Tuning a nanobody against a putative Se/S carrier domain

A cysteine on a strand near the end of the chain marked the binding site on this target, a putative Se/S carrier protein-like domain-containing protein from Eubacteriales. The binder was a 113-residue nanobody. Nothing was measured in a laboratory: the structures were computed, and each effect was judged from the predicted interface.

Target sequence: MPEYVVLFYTHSGAIKFDRKAKKKGCRAELMPVPRKLSSNCGVSAKIQLDGSIHELIDDEIEKIYLICEKEYQLTYSHE

Starting nanobody: QVQLQESGGGLVQPGGSLRLSCAASGTKYAFLYVGWYRQAPGKERELVASIYSNGRTKYAESVEGRFTISRDNVKNTLYLQMNSLKPEDTAMYYCRDFIYGSWGQGTQVTVSS

The predicted pose of the binder on its target:
């Protein structure tokens, strides 16, 4: 089951994502943005789901990375 | 979107071999994490094998040692080499892109004496 890190423009975007994930039967873990992914402080969400991560995208999401062991691969980036 | 097209299925005797292919086309970030599922009549679809773009693989216990998943990142093609086939391997085999949640239409594998 694939696992992702989701980056947000705002903290409220992260809270919105957490509620949306719960409605879809998924569990998100809110956490600080991993240093490897941004030099800026912020909130991110780690989520594991079997299905399209793209169905969870909204305007508050900046980027989504696939986690492969300890590496990150970009899967979505907002313009 | 990602489009997936399986091929290589067929009828084979027990102990035989088949190689499945899945051609992928789609947008940026397609083909990062892909795999094979199978579904026998009256059963749930099950994961057979998966592979990341960096080559890391996972296998179902029932096929480990007999099946080998591989990929060609230049051609965006996923393969499943199936050796030592058994009647219980009979199923419709599906290619999946995990990021987009996309499925191919499937290719039938029948193992019968």
């Amino acid at each position: 089951m694939p696992e992702y890190v989701v980056l947000f423009y705002t903290h409220s975007g992260a809270i919105k994502f957490d509620r949306k994930a719960k409605k879809k039967g998924c569990r998100a873990e809110l956490m600080p943005v991993p240093r490897k992914l941004s030099s800026n402080c912020g909130v991110s969400a780690k989520i594991q789901l079997d299905g399209s991560i793209h169905e969870l995208i909204d305007d508050e999401i900046e980027k989504i990375y696939l986690i492969c062991e300890k590496e990150y691969q970009l899967t979505y980036s907002h313009e | 979107q990602v489009q997936l097209q399986e091929s290589g299925g067929g009828l084979v005797q027990p102990g035989g071999s088949l190689r499945l292919s899945c051609a992928a086309s789609g947008t940026k970030y397609a083909f990062l994490y892909v795999g094979w599922y199978r579904q026998a009549p009256g059963k749930e679809r099950e994961l057979v094998a998966s592979i990341y773009s960096n080559g890391r693989t996972k296998y179902a216990e029932s096929v480990e040692g007999r099946f080998t998943i591989s990929r060609d990142n230049v051609k965006n093609t996923l393969y499943l080499q199936m050796n030592s086939l058994k009647p219980e391997d009979t199923a419709m085999y599906y290619c999946r892109d995990f990021i987009y949640g996309s499925w191919g239409q499937g290719t039938q594998v029948t193992v019968s004496s």

Numbering ran sequentially along each chain, not by an antibody scheme. The cysteine, C68, lay under the binder's CDR2 along with target L66, E69 and Q73. CDR1 reached target P2 and L74 to Y76, while CDR3 met P2, Y4, L66, T75 and the stretch from D50 to H54. Each candidate carried two substitutions in the binder and was compared with the template, the best design up to that point.

The first candidate, Y100T with G101T, ranked far lower. Binder Y100 had rested against target H54 and made a backbone hydrogen bond to S52, while G101 grazed G51 and S52. No reliable complex was predicted, so the new contacts were unknown. Losing the ring or crowding the glycine's place could each have been responsible.

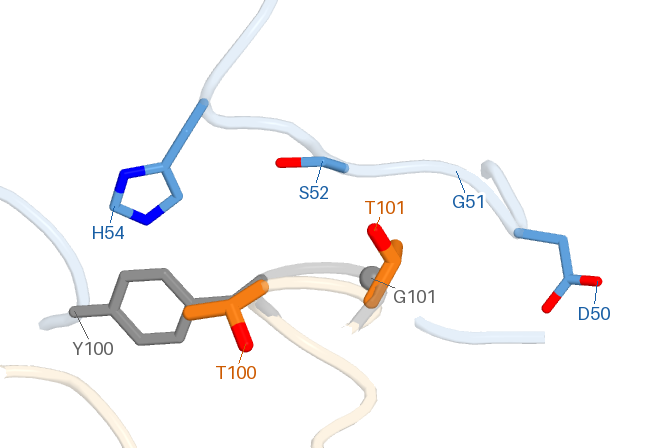
Y100T and G101T beside target D50, G51, S52 and H54, with old side chains gray, new ones orange and target residues blue. Each close-up shows one of several predicted models, with close polar atoms joined by dashes; the discussion ignores those that don't recur across predictions.

R56N with G101H came out far behind in the prediction, with no trustworthy placement on the target. Binder R56 had formed a salt bridge with target E69, which neutral asparagine could not reproduce, and histidine added bulk where glycine had none.

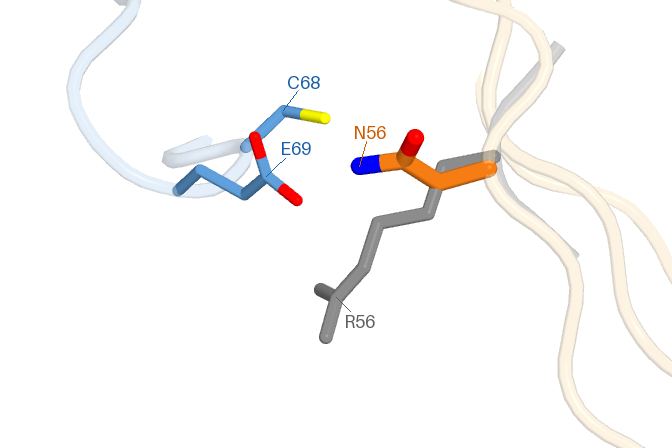
R56N near target C68 and E69, laid onto the earlier design's pose.

Y29S with Y52F was predicted to be very harmful. Binder Y29 had covered target L74, T75 and Y76, and Y52 had lain on L66 and C68. One substitution removed a ring and the other only a hydroxyl, but an uncertain binding mode left their shares unclear.

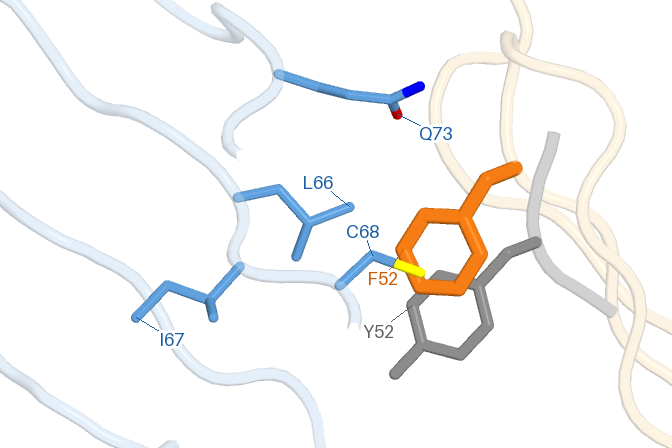
Y52F with target L66, I67, C68 and Q73.

With R56K and I99V, the modelled interaction got stronger. Binder K56 kept the salt bridge to target E69 and also touched C68. V99 gave up the isoleucine's contacts with target Y4 and L66, stayed on T75, and gained a hydrogen bond between its backbone and that of I53. The smaller side chain may have let the loop settle closer, though neither substitution was tested alone. This candidate became the template.

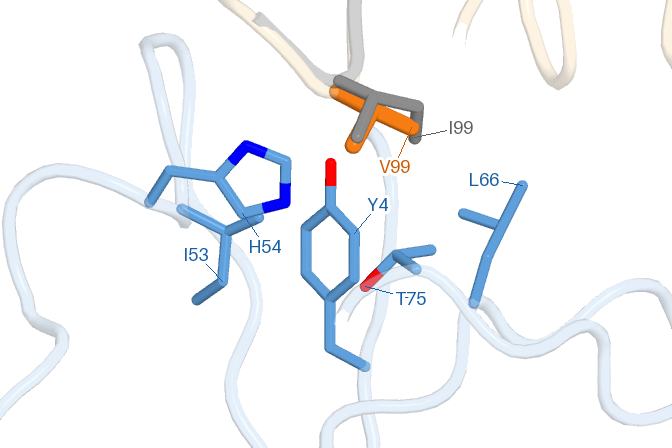
I99V among target Y4, I53, H54, L66 and T75.

The predicted effect of Y52N with F98G was strongly negative, and the binder found no dependable position. Both substitutions removed rings, that of binder Y52 from target L66 and C68 and that of F98 from P2, probably leaving those nonpolar surfaces poorly covered.

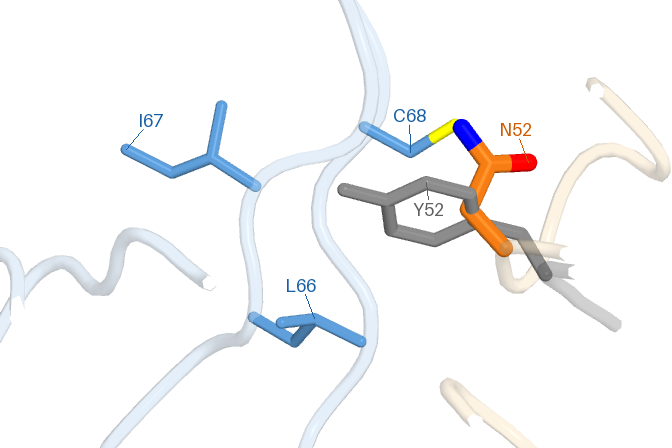
Y52N near target L66, I67 and C68, laid onto the earlier design's pose.

F98H with V99L ranked much lower. Histidine offered target P2 a more polar ring, and leucine lengthened the residue whose backbone had bonded to I53. The predicted complex was too doubtful to show which mattered.

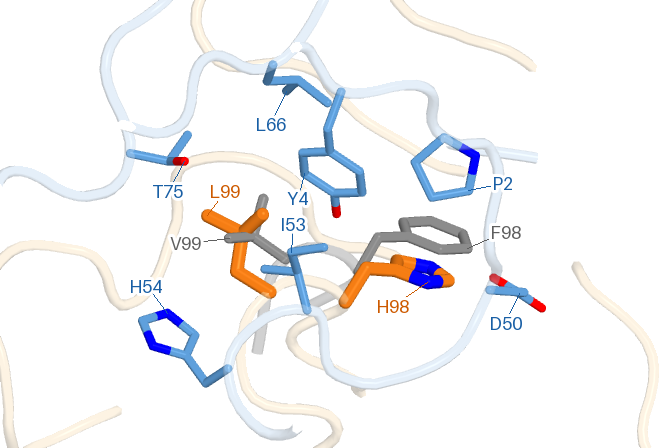
F98H and V99L near target P2, Y4, I53, H54 and T75.

Y52I with Y100R also fell far behind in the prediction, without a credible docking. A branched chain replaced the flat ring on target L66 and C68, and a flexible positive chain replaced the one on H54. Either may have fitted poorly.

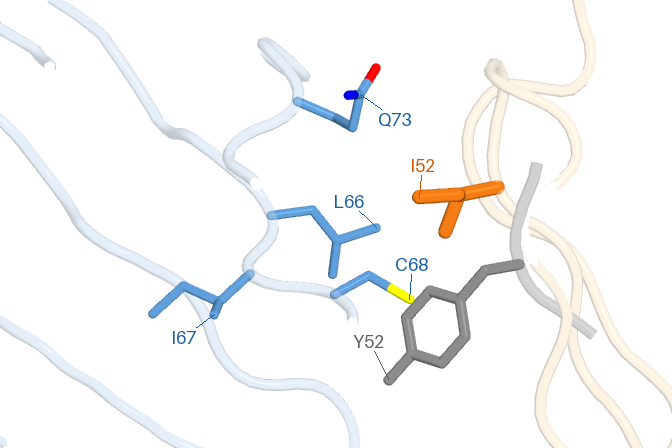
Y52I with target L66, I67, C68 and Q73.

K56F with R96K made the modelled interaction weaker. Binder F56 still touched target C68 and E69 but could not form the salt bridge, whereas K96 preserved the arginine's bridge to D50. The lost charge pair was the likelier cause, although R96K could have contributed.

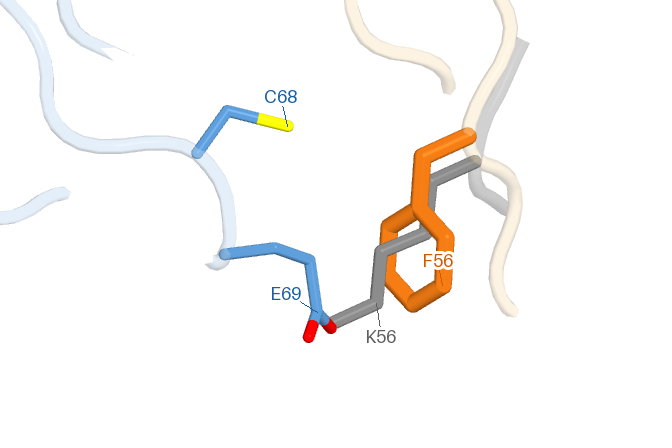
K56F beside target C68 and E69.

Y29S with Y52F, now made on the template carrying K56 and V99, again ranked far lower and gave no reliable complex. The newer residues evidently did not compensate for altering the binder tyrosines over target L74 to Y76 and over L66 and C68.

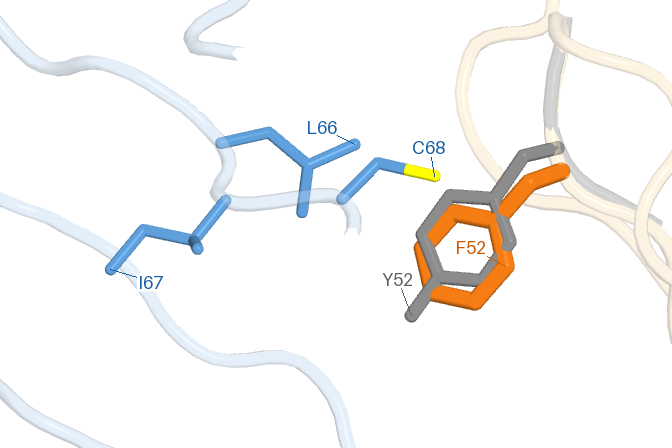
Y52F with target L66, I67 and C68.

L32H with S53F came out ahead in the prediction. Binder S53 had only hydrogen-bonded to target Q73, whereas F53 spread over L66, C68, E71, Y72 and Q73. H32 kept the leucine's contact with T75 and added Q73. Binder N54 now reached target C68 and E71, while Y29 left L74. Broader packing plausibly outweighed the lost hydrogen bond, but the credit belonged to the pair, and both substitutions entered the template.

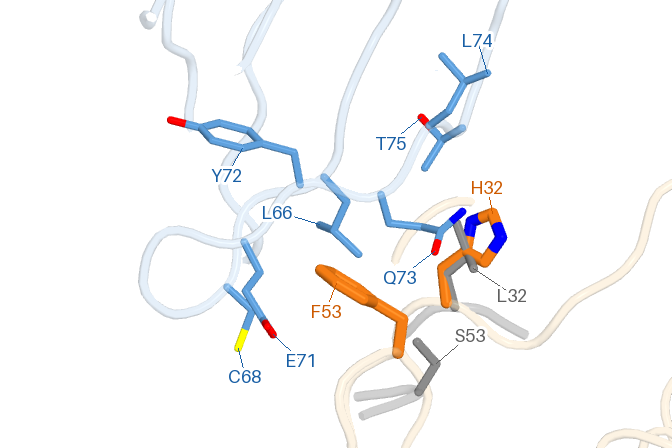
S53F and L32H against target L66, C68 and E71 to T75.

V99E with G101D was predicted to be helpful. Binder E99 retained the backbone bond to target I53 and the contact with T75, and now both leaned on H54 and hydrogen-bonded to it. D101 sat against target G51 and S52, which glycine had hardly reached. A carboxylate is a natural hydrogen-bond partner for histidine, which may explain part of the gain. Both were carried forward in the template.

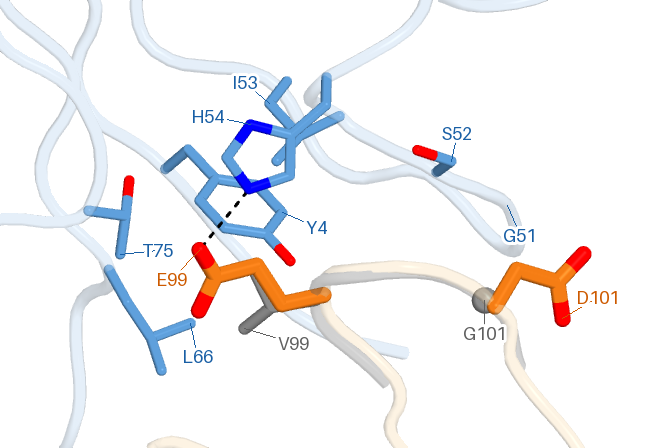
V99E and G101D near target G51, S52, I53, H54 and T75.

F53L with F98Y had a large negative predicted effect, leaving the binder's placement unresolved. Leucine offered less surface to the target patch around C68 and Y72, and tyrosine added a hydroxyl to the ring that had met P2.

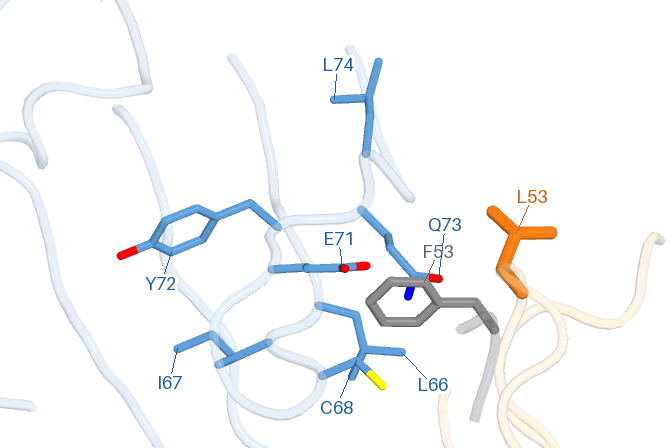
F53L over target L66 to C68 and E71 to L74.

F53V with F98P likewise ranked far lower, with no convincing complex. Valine was probably too short to span target L66 to Q73, and proline both removed the aromatic partner of P2 and constrained the CDR3 backbone.

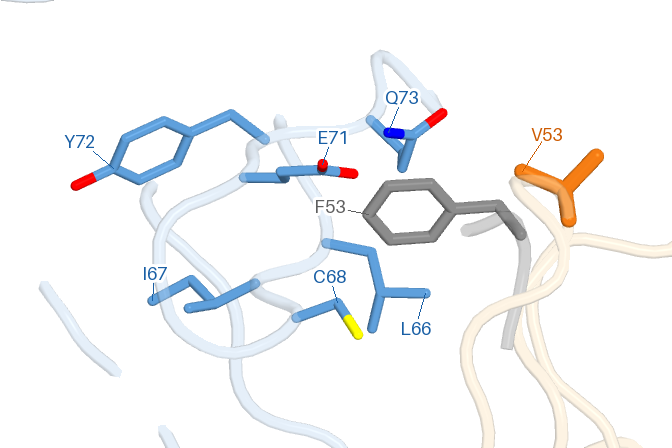
F53V over target L66 to C68 and E71 to Y72 and Q73.

Under Y52F with Y100H, the modelled interaction became much weaker. Here the new contacts could be read: binder F52 kept target C68 but lost L66, and H100 lay on H54 as the tyrosine had. These modest differences did not fully explain so large a drop.

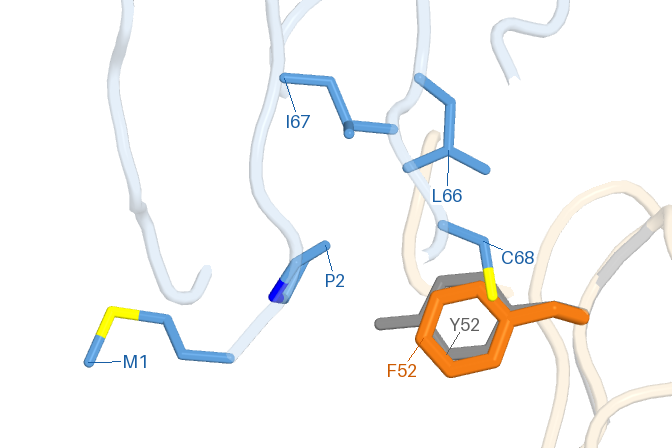
Y52F with target M1, P2, L66, I67 and C68.

Y52M with F53H was predicted to be severely harmful, and no binding mode stood out. The two binder rings had shared target L66 and C68. A flexible chain and a smaller, polar ring may have covered them less well.

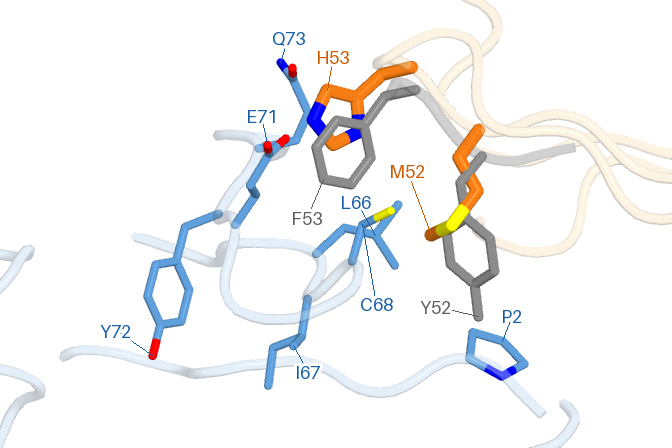
Y52M and F53H near target P2, L66, C68 and E71 to Q73.

Y33F with F98R came out far behind in the prediction. Binder Y33 and F98 had both touched target P2, so this candidate altered both of the proline's partners, removing a hydroxyl from one and making the other charged. The structure was too uncertain to separate their effects.

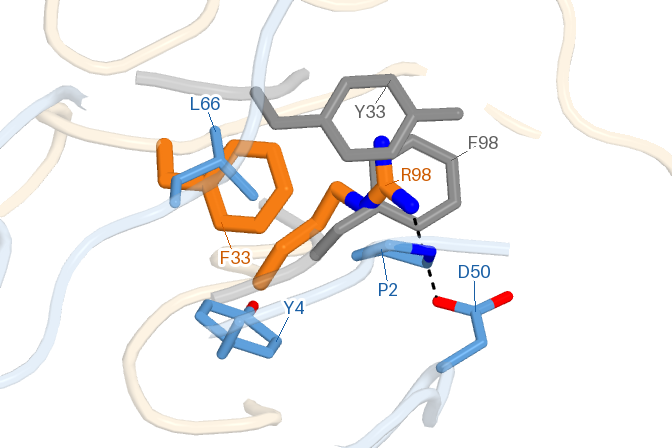
Y33F and F98R near target P2, Y4, D50 and L66.

F53M with N54K ranked much lower. Of the phenylalanine's target contacts, binder M53 kept only Q73. K54 lost the asparagine's packing on C68 and E71 and its hydrogen bond to E71, and merely brushed Y72 and Q73. Binder H32 also left Q73. New contacts from binder Y33 to target L66, and a backbone hydrogen bond from E99 to S52, apparently could not offset the loosening of CDR2.

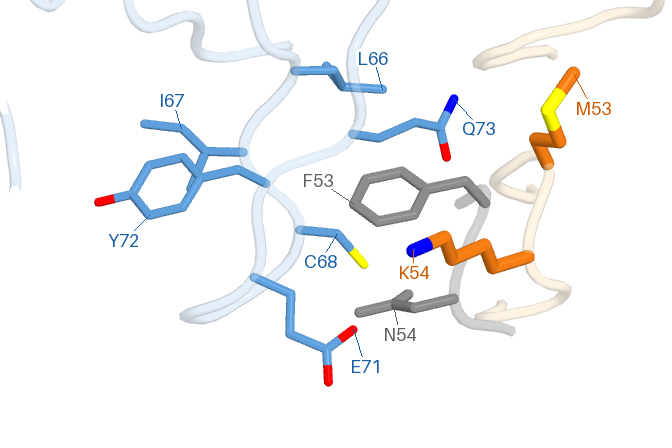
F53M and N54K beside target L66 to C68 and E71 to Q73.

The best design was therefore the template carrying L32H, S53F, R56K, I99E (by way of valine) and G101D. It ranked far higher than the starting nanobody, and its interface was predicted with confidence.

Final nanobody: QVQLQESGGGLVQPGGSLRLSCAASGTKYAFHYVGWYRQAPGKERELVASIYFNGKTKYAESVEGRFTISRDNVKNTLYLQMNSLKPEDTAMYYCRDFEYDSWGQGTQVTVSS

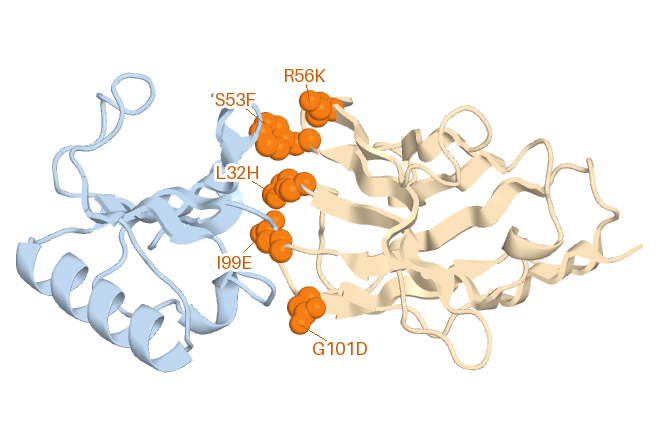
The final complex, with the target pale blue, the binder pale orange and side chains that differ from the start as orange spheres.

Overall, the predictions favored aromatic cover for the target surface around L66 and C68, supplied by binder Y52 and F53, with N54 hydrogen-bonding to target E71 and H32 lying on Q73 and T75. They also favored rings at binder Y33 and F98 against target P2, and at Y100 against H54. Positive side chains at binder 56 and 96 suited target E69 and D50. Binder E99 offered a backbone bond to target I53 and a polar partner for H54, with D101 beside G51 and S52.

The changes to avoid, by these predictions, were removing the positive charge at binder 56 and replacing Y52, F53, F98 or Y100, even with similar residues. Every candidate that did so ranked lower, although substitutions always came in pairs, so the case against any single one remained an inference.